# Reading a nanobody interface with a cation diffusion facilitator

The target, from a gammaproteobacterial cation diffusion facilitator family protein: MLAFTAFLLARETKGLLIGEPAHAHVTDSLLRIAASDPDVRAANGVFTMQMGPNQVVAALSAEFEDSRTTPQIEACVGRIEAAAKQQHPELTALFIKPQTPETWRAQRAQIESGAKTE

The starting nanobody: QVQLVESGGGLVQPGRSLRLSCAASGYFFSYWEKAWYRQAPGKQRELVASINYGGRAKYADSVKGRFTISRDNGKNTVYLQMNSLKPEDTAVYYCNVFDDDYWGQGTQVTVSS

Structure prediction before any mutation:
Amino acid sequence: MLAFTAFLLARETKGLLIGEPAHAHVTDSLLRIAASDPDVRAANGVFTMQMGPNQVVAALSAEFEDSRTTPQIEACVGRIEAAAKQQHPELTALFIKPQTPETWRAQRAQIESGAKTE
Amino acid sequence: QVQLVESGGGLVQPGRSLRLSCAASGYFFSYWEKAWYRQAPGKQRELVASINYGGRAKYADSVKGRFTISRDNGKNTVYLQMNSLKPEDTAVYYCNVFDDDYWGQGTQVTVSS
Repeated sequence: MLAFTAFLLARETKGLLIGEPAHAHVTDSLLRIAASDPDVRAANGVFTMQMGPNQVVAALSAEFEDSRTTPQIEACVGRIEAAAKQQHPELTALFIKPQTPETWRAQRAQIESGAKTE
Repeated sequence: QVQLVESGGGLVQPGRSLRLSCAASGYFFSYWEKAWYRQAPGKQRELVASINYGGRAKYADSVKGRFTISRDNGKNTVYLQMNSLKPEDTAVYYCNVFDDDYWGQGTQVTVSS
């Protein structure tokens, strides 16, 4: 009983942590919210992690407009976080990483390669 | 996989108009800034116009007031309406969607009488 239950839970948790299709709606919405801000050049991608039944943590990679000051970027991040939380109450935390698309692609490839080595 | 297909170029007389299109396919392109660049023979590639997902557009001084960039997010397509064309606008026009890493094949625009 316990071993079978633990196996099923571990299998479901692993699938959720790898970004199952159930998070596609949140991922698309977060990218759209970020990309719509005038201070964002590109919303590169989002990683999500299910922490509980109604608790999602996300990391969003974005490139900001050139010539923005630190306070302007902080304000932009605040707008994105507020809009994201309003639309997705299950979103426990959103981390926004300033990142070029080139660096994002390199990081994404590394993560996908490492996941396949298991 | 990223694919960019430019179209709409051609040979036109000065003062005429052309509309360029760039259809993009692939992952999350709708949420990235898109841009038109151009390169005349023997010259460096230069930015012509760019537009983010939300519709904020930027223009090079040499085309401001004559060119209009727009995008249709539903079709993942960006357009460049080029009015009042001059011989100096003669170039290959390229579409770009990721910083500087993804480019189309280009479409030739020639303005000559």

The target's site comprises a helix bearing Asp28, Leu31, Arg32, Ala35 and Ser36, a loop leading into the Arg41 to Asn44 strand, acidic Glu63 and Glu65, and another helix bearing Pro101 and Arg105. The binder meets it with three loops, CDR1, CDR2 and CDR3. Numbering is sequential along each chain, with no antibody scheme.

Every structure and outcome here is a computer prediction, and none has been measured. Each mutant swaps binder residues in the working design, the best so far, and is compared with it.

## Y31D and Y53E

In CDR1, Tyr31 hydrogen-bonds to target Asp28 and lies against Leu31, Arg32 and Ala35. In CDR2, Tyr53 covers target Arg32, Ala35 and Ser36. With an arginine so close, what will two acids do?

Predicted binding is much weaker, with no reliable placement of the binder. Small acids probably cannot replace the rings' broad packing, and Asp31 may repel target Asp28.

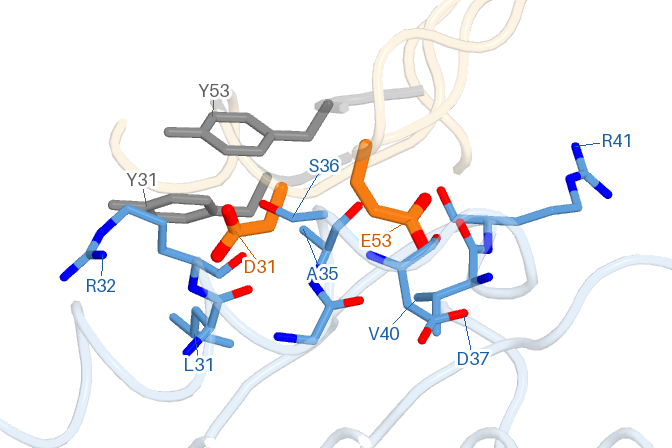
Y31D and Y53E overlaid on the earlier pose near target Leu31, Arg32 and Ala35, with old side chains gray, new ones orange and target residues blue. Here and below, any dashes link polar atoms that lie close in one sampled model; the text follows the consensus of the predictions, so the two can differ.

## N52L, R56L and F98W

Asn52 hydrogen-bonds to the target backbone at Asp37 and Val40. Arg56 does so at target Pro38 and forms a salt bridge with Glu65, while Phe98 in CDR3 touches target Pro101. How do two leucines and a tryptophan compare?

The mutant is predicted to bind far more weakly, and its position is uncertain. Leucine's side chain cannot hydrogen-bond, a plausible cause, though this mutant alone cannot separate the swaps.

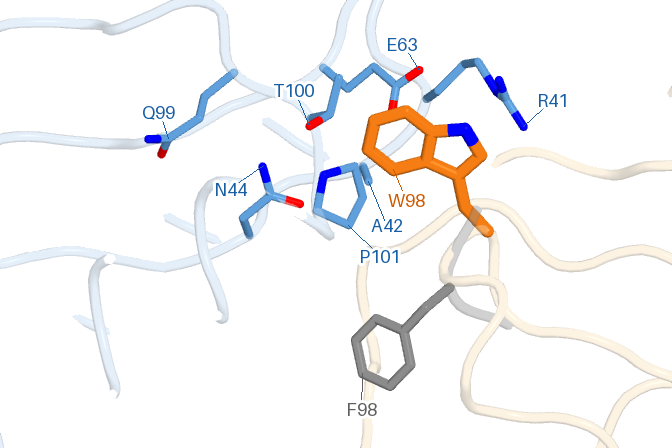
F98W overlaid on the earlier pose near target Arg41, Glu63 and Pro101.

## F98W

What happens if only Phe98, resting on target Pro101, becomes tryptophan?

Predicted binding is about the same, so the starting design stays. The larger ring also reaches target Arg41 and Glu63, without evident benefit. This points to the leucines as the previous mutant's problem.

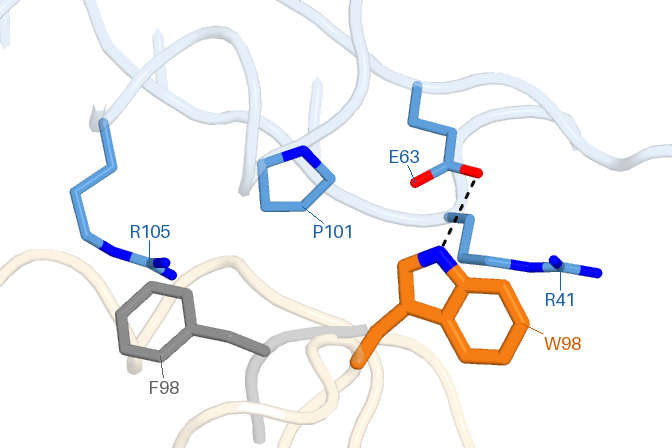
F98W among target Arg41, Glu63, Pro101 and Arg105.

## Y31H and D101I

Tyr31 sits on the target helix at Asp28, and binder Asp101 pairs with target Arg105. Can histidine and isoleucine take their places?

Predicted binding becomes much weaker, and no dependable pose emerges. Isoleucine cannot form a salt bridge, and histidine may be too short to both cover the helix and reach Asp28.

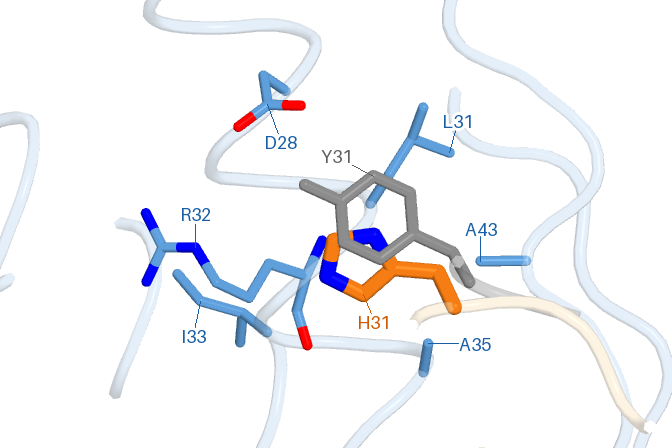
Y31H overlaid on the earlier pose near target Asp28, Leu31 and Arg32.

## Y53L and G54K

Tyr53 leans on target Arg32, Ala35 and Ser36, and its neighbour Gly54 grazes the latter two. What comes of leucine and lysine here?

This mutant is predicted to bind much more weakly, leaving no trustworthy contacts to inspect. Leucine lacks the flat ring, and lysine may crowd a turn suited to glycine.

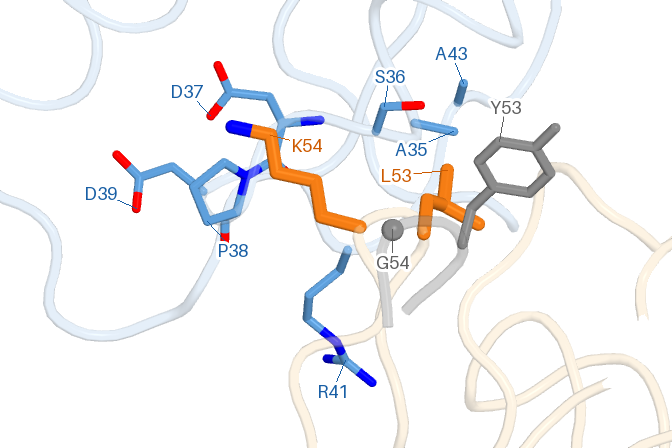
Y53L and G54K overlaid on the earlier pose near target Ala35 and Ser36.

## W32H and Y102T

Trp32 contacts target Ala42, Asn44 and Pro101 and hydrogen-bonds to the Ala43 backbone. Tyr102 rests against target Arg105. What if both shrink?

Predicted binding is stronger, and this becomes the working design. His32 still meets target Ala42 and Pro101, but Thr102 makes no lasting contact, and binder Asp101 loses its salt bridge. These contacts do not explain the gain.

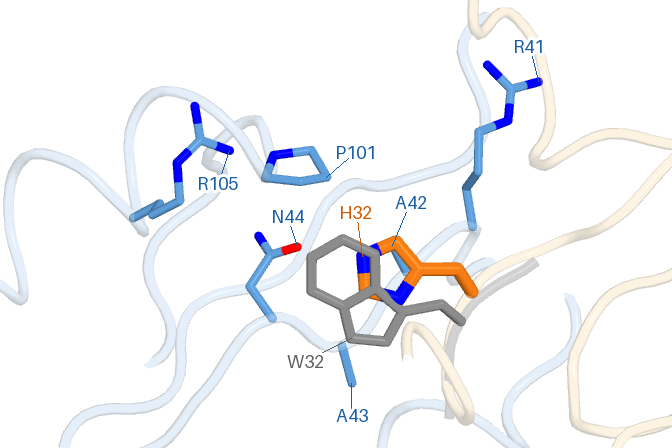
W32H beside target Ala42, Asn44 and Pro101.

## N52D, G54F and F98I

Asn52 holds the target loop's backbone, Gly54 skims the adjoining helix, and Phe98 now lies on target Arg41. How do aspartate, phenylalanine and isoleucine fare?

Predicted binding is far weaker, with no settled arrangement. Aspartate lacks asparagine's hydrogen-bond donor, and phenylalanine may not fit glycine's space; either could be responsible.

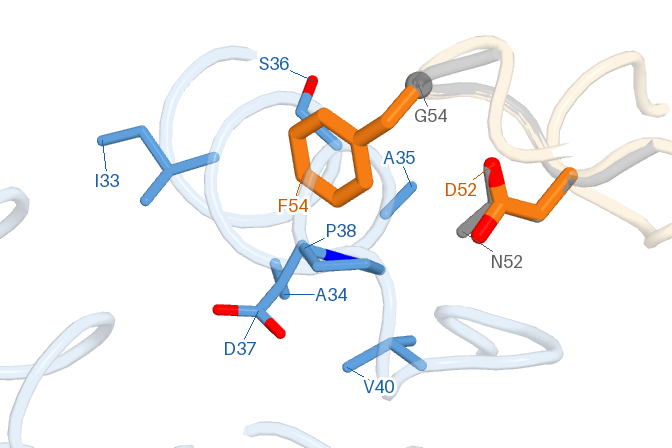
G54F and N52D overlaid on the earlier pose near target Ser36, Asp37 and Val40.

## D100Y

Asp100 in CDR3 has no regular partner on the target. Does a tyrosine there matter?

The mutant is predicted to bind more tightly, and the swap is kept. Tyr100 only brushes target Arg105. The gain belongs to this swap, although so light a contact may not be its whole explanation.

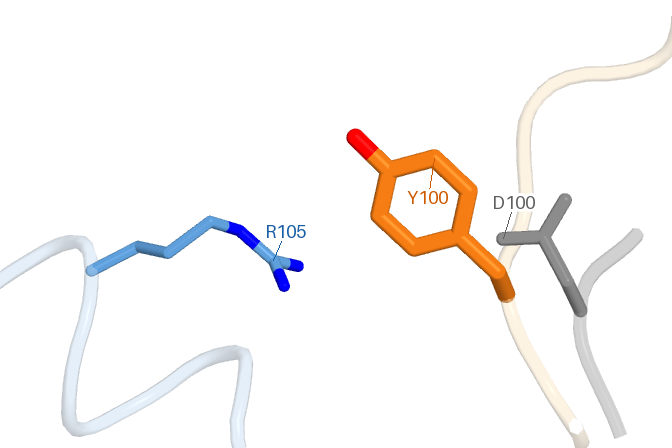
D100Y beside target Arg105.

## F29R and G54D

Phe29 currently lies against target Arg105, and Gly54 just reaches target Ala35 and Ser36. What follows from charging both positions?

Predicted binding is much weaker, and the binder cannot be placed with confidence. Arg29 may repel target Arg105, or position 54 may again have no room for a side chain.

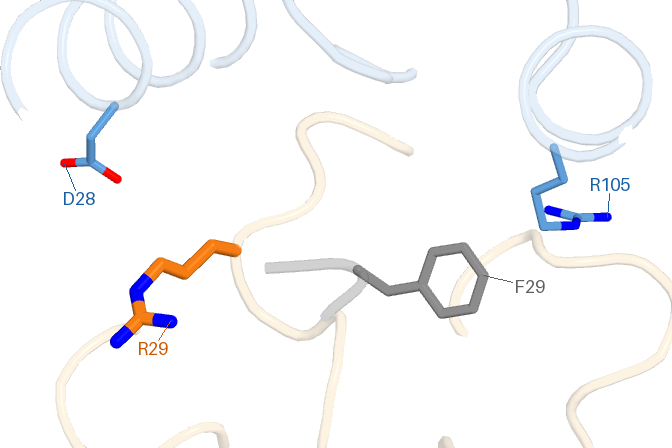
F29R overlaid on the earlier pose with target Asp28 and Arg105.

## Y31F and F98H

Tyr31 hydrogen-bonds to target Asp28, and Phe98 contacts target Arg41. What if the first ring loses its hydroxyl and the second turns polar?

The mutant is predicted to bind more weakly. Phe31 keeps the helix packing but loses the Asp28 bond, while His98 adds target Pro101 and a hydrogen bond to Glu63. Other contacts shift too, so the missing hydroxyl is a suspect only.

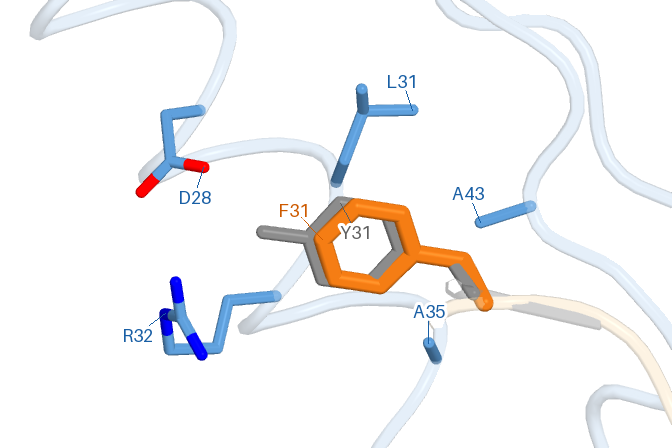
Y31F against target Asp28, Leu31, Arg32 and Ala35.

## H32L and R56S

His32 touches target Ala42 and Pro101 and, in the working design, hydrogen-bonds to Asn44. Arg56 engages target Pro38 and Glu65. Will leucine and serine serve?

Predicted binding is far weaker, without a credible pose. Branched leucine may suit the strand less well than a flat ring, and serine may be too small to cover Pro38.

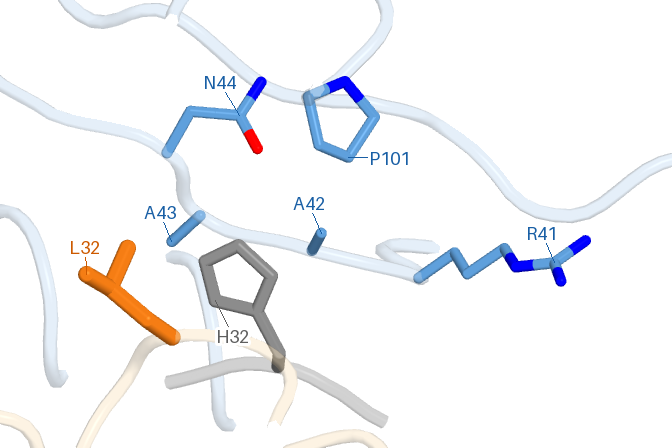
H32L near target Ala42, Asn44 and Pro101.

## Y53D, R56P and F98I

Tyr53 covers the target helix at Arg32, Arg56 reaches target Pro38 and Glu65, and Phe98 meets target Arg41. What do aspartate, proline and isoleucine bring?

This mutant is predicted to bind much more weakly, and its docking is unresolved. Losing the Tyr53 ring probably contributes, and proline may distort CDR2.

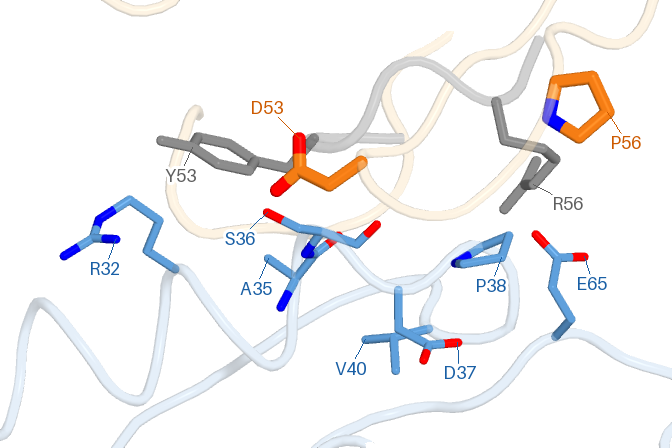
Y53D and R56P overlaid on the earlier pose near target Arg32, Pro38 and Glu65.

## S30R, R56T and D99G

Ser30 and Asp99 make no persistent contact, whereas Arg56 bonds to target Pro38 and Glu65. Where do arginine at 30, threonine at 56 and glycine at 99 leave the balance?

Predicted binding is stronger, and all three swaps enter the working design. Arg30 grazes target Asp28, Thr56 keeps only the Pro38 packing, and the Gly99 backbone hydrogen-bonds to target Arg105. Binder Phe98 packs more widely, though His32 loses its bond to target Asn44. Glycine may let CDR3 settle closer. No swap can be credited alone, but the Arg56 salt bridge is evidently dispensable here.

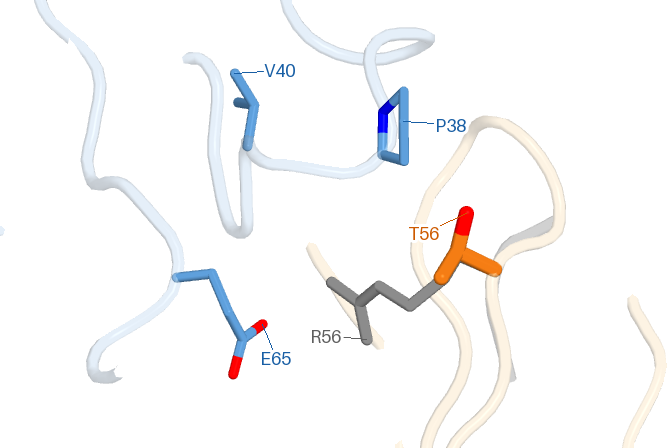
R56T beside target Pro38, Val40 and Glu65.

## F28T, E33P and F98P

Phe28 touches target Arg108. Glu33 holds target Arg41 by a salt bridge and a backbone hydrogen bond, and Phe98 spans target Arg41, Ala42, Glu63 and Pro101. What is the effect of a threonine and two prolines?

Predicted binding is much weaker. Thr28 loses contact and Pro98 scarcely reaches target Pro101. Pro33 rests on target Arg41 and Ala42 but makes neither bond. Proline has no charge or backbone NH, which likely undoes the grip on the strand.

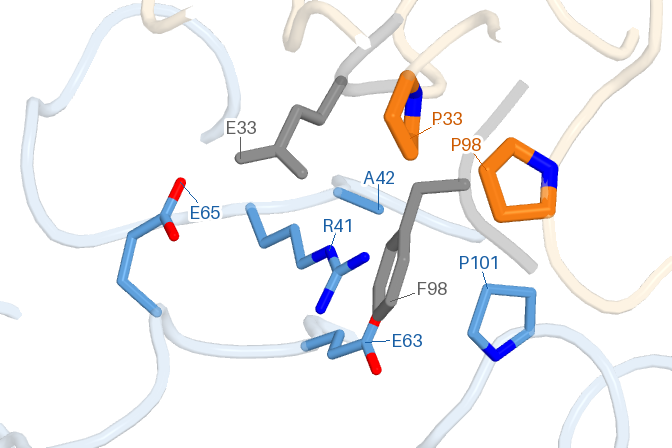
E33P and F98P near target Arg41, Ala42 and Pro101.

## Y27H, Y53F and G99V

Tyr27 hydrogen-bonds to target Asp28, Tyr53 covers target Arg32, Ala35 and Ser36, and Gly99 bonds to target Arg105. How does the interface respond to histidine, phenylalanine and valine?

The mutant is predicted to bind more weakly. His27 lets go, Phe53 no longer reaches target Ser36, and Val99 trades the hydrogen bond for contact with target Pro101. Any of these losses could contribute.

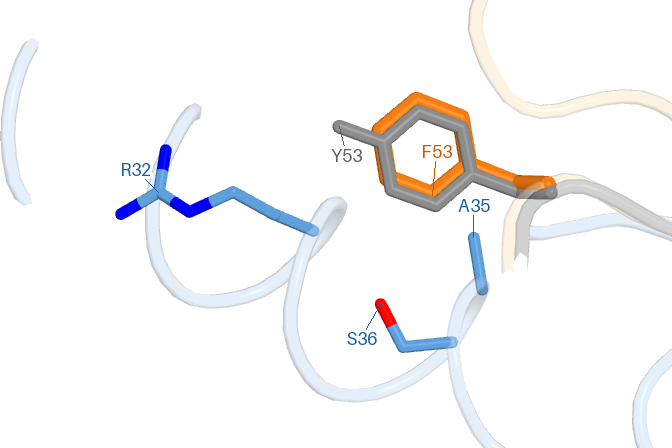
Y53F against target Arg32, Ala35 and Ser36.

## F29G and F98D

Phe29 now has no stable contact, while Phe98 lies across target Arg41, Ala42, Glu63 and Pro101. What if these rings give way to glycine and aspartate?

The mutant is predicted to bind more tightly, and both swaps are carried forward. Asp98 forms a salt bridge with target Arg41, despite nearby Glu63. That pairing may outweigh the lost packing, though Gly29 could also help by reshaping CDR1.

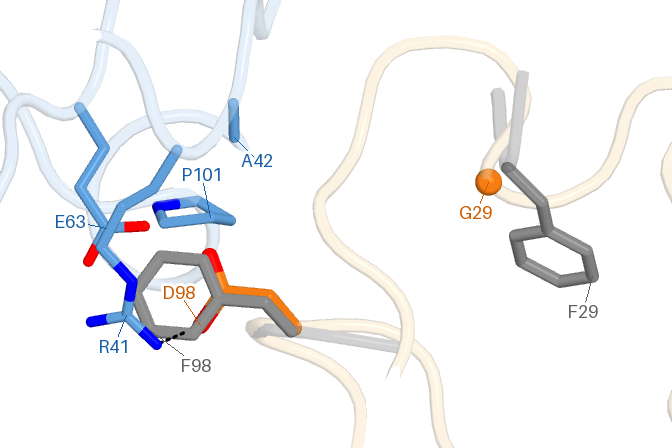
F98D and F29G with target Arg41, Glu63 and Pro101.

## R30Q and Y53W

Arg30 now forms a salt bridge with target Asp28, and Tyr53 still covers target Arg32, Ala35 and Ser36. What about a neutral amide and a larger ring?

Predicted binding is weaker. Trp53 touches the same residues and Gly54 gains a backbone bond to target Ala35, but Gln30 finds no partner. The lost salt bridge is a likely cause, although tryptophan may share the blame.

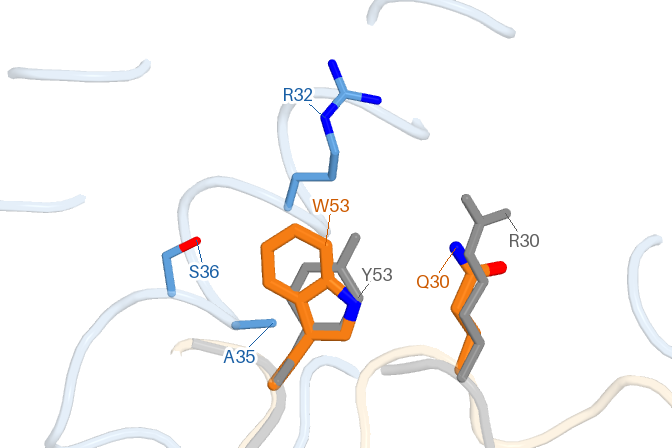
Y53W and R30Q with target Arg32, Ala35 and Ser36, the old binder overlaid on the new pose.

## What this target wants

The best design carries F29G, S30R, W32H, R56T, F98D, D99G, D100Y and Y102T, and is predicted to bind far more tightly than the start.

Its sequence: QVQLVESGGGLVQPGRSLRLSCAASGYFGRYHEKAWYRQAPGKQRELVASINYGGTAKYADSVKGRFTISRDNGKNTVYLQMNSLKPEDTAVYYCNVDGYDTWGQGTQVTVSS

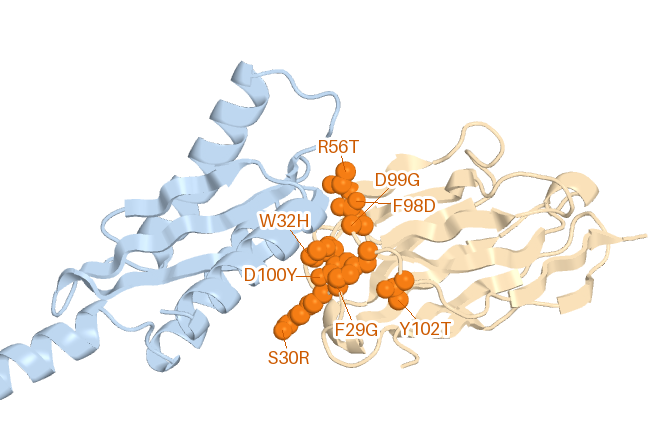
The final complex, target pale blue and binder pale orange, with side chains changed from the start as orange spheres.

On the target helix from Asp28 to Ser36, the predictions favor tyrosines at binder positions 31 and 53, with Tyr31 and Arg30 both engaging target Asp28. On the following target loop, they favor an amide at binder position 52 to bond with the backbone, while threonine suffices at 56.

Along the target strand, they favor backbone bonds from binder Tyr31 and Glu33, a compact ring such as histidine at 32, and acids at 33 and 98 facing target Arg41. Binder Lys58 supplies a positive charge for target Glu65. Target Arg105 is met by the binder's Gly99 backbone and Tyr100 ring.

The predictions disfavor replacing either helix-facing tyrosine or Asn52, adding a side chain at 54, and putting leucine at 32 or prolines at 33 and 98. Each of those swaps came with others, so these cautions are inferences. Extra contacts alone are no guide: the favored design pairs charges and backbone groups while keeping its tyrosines on the helix.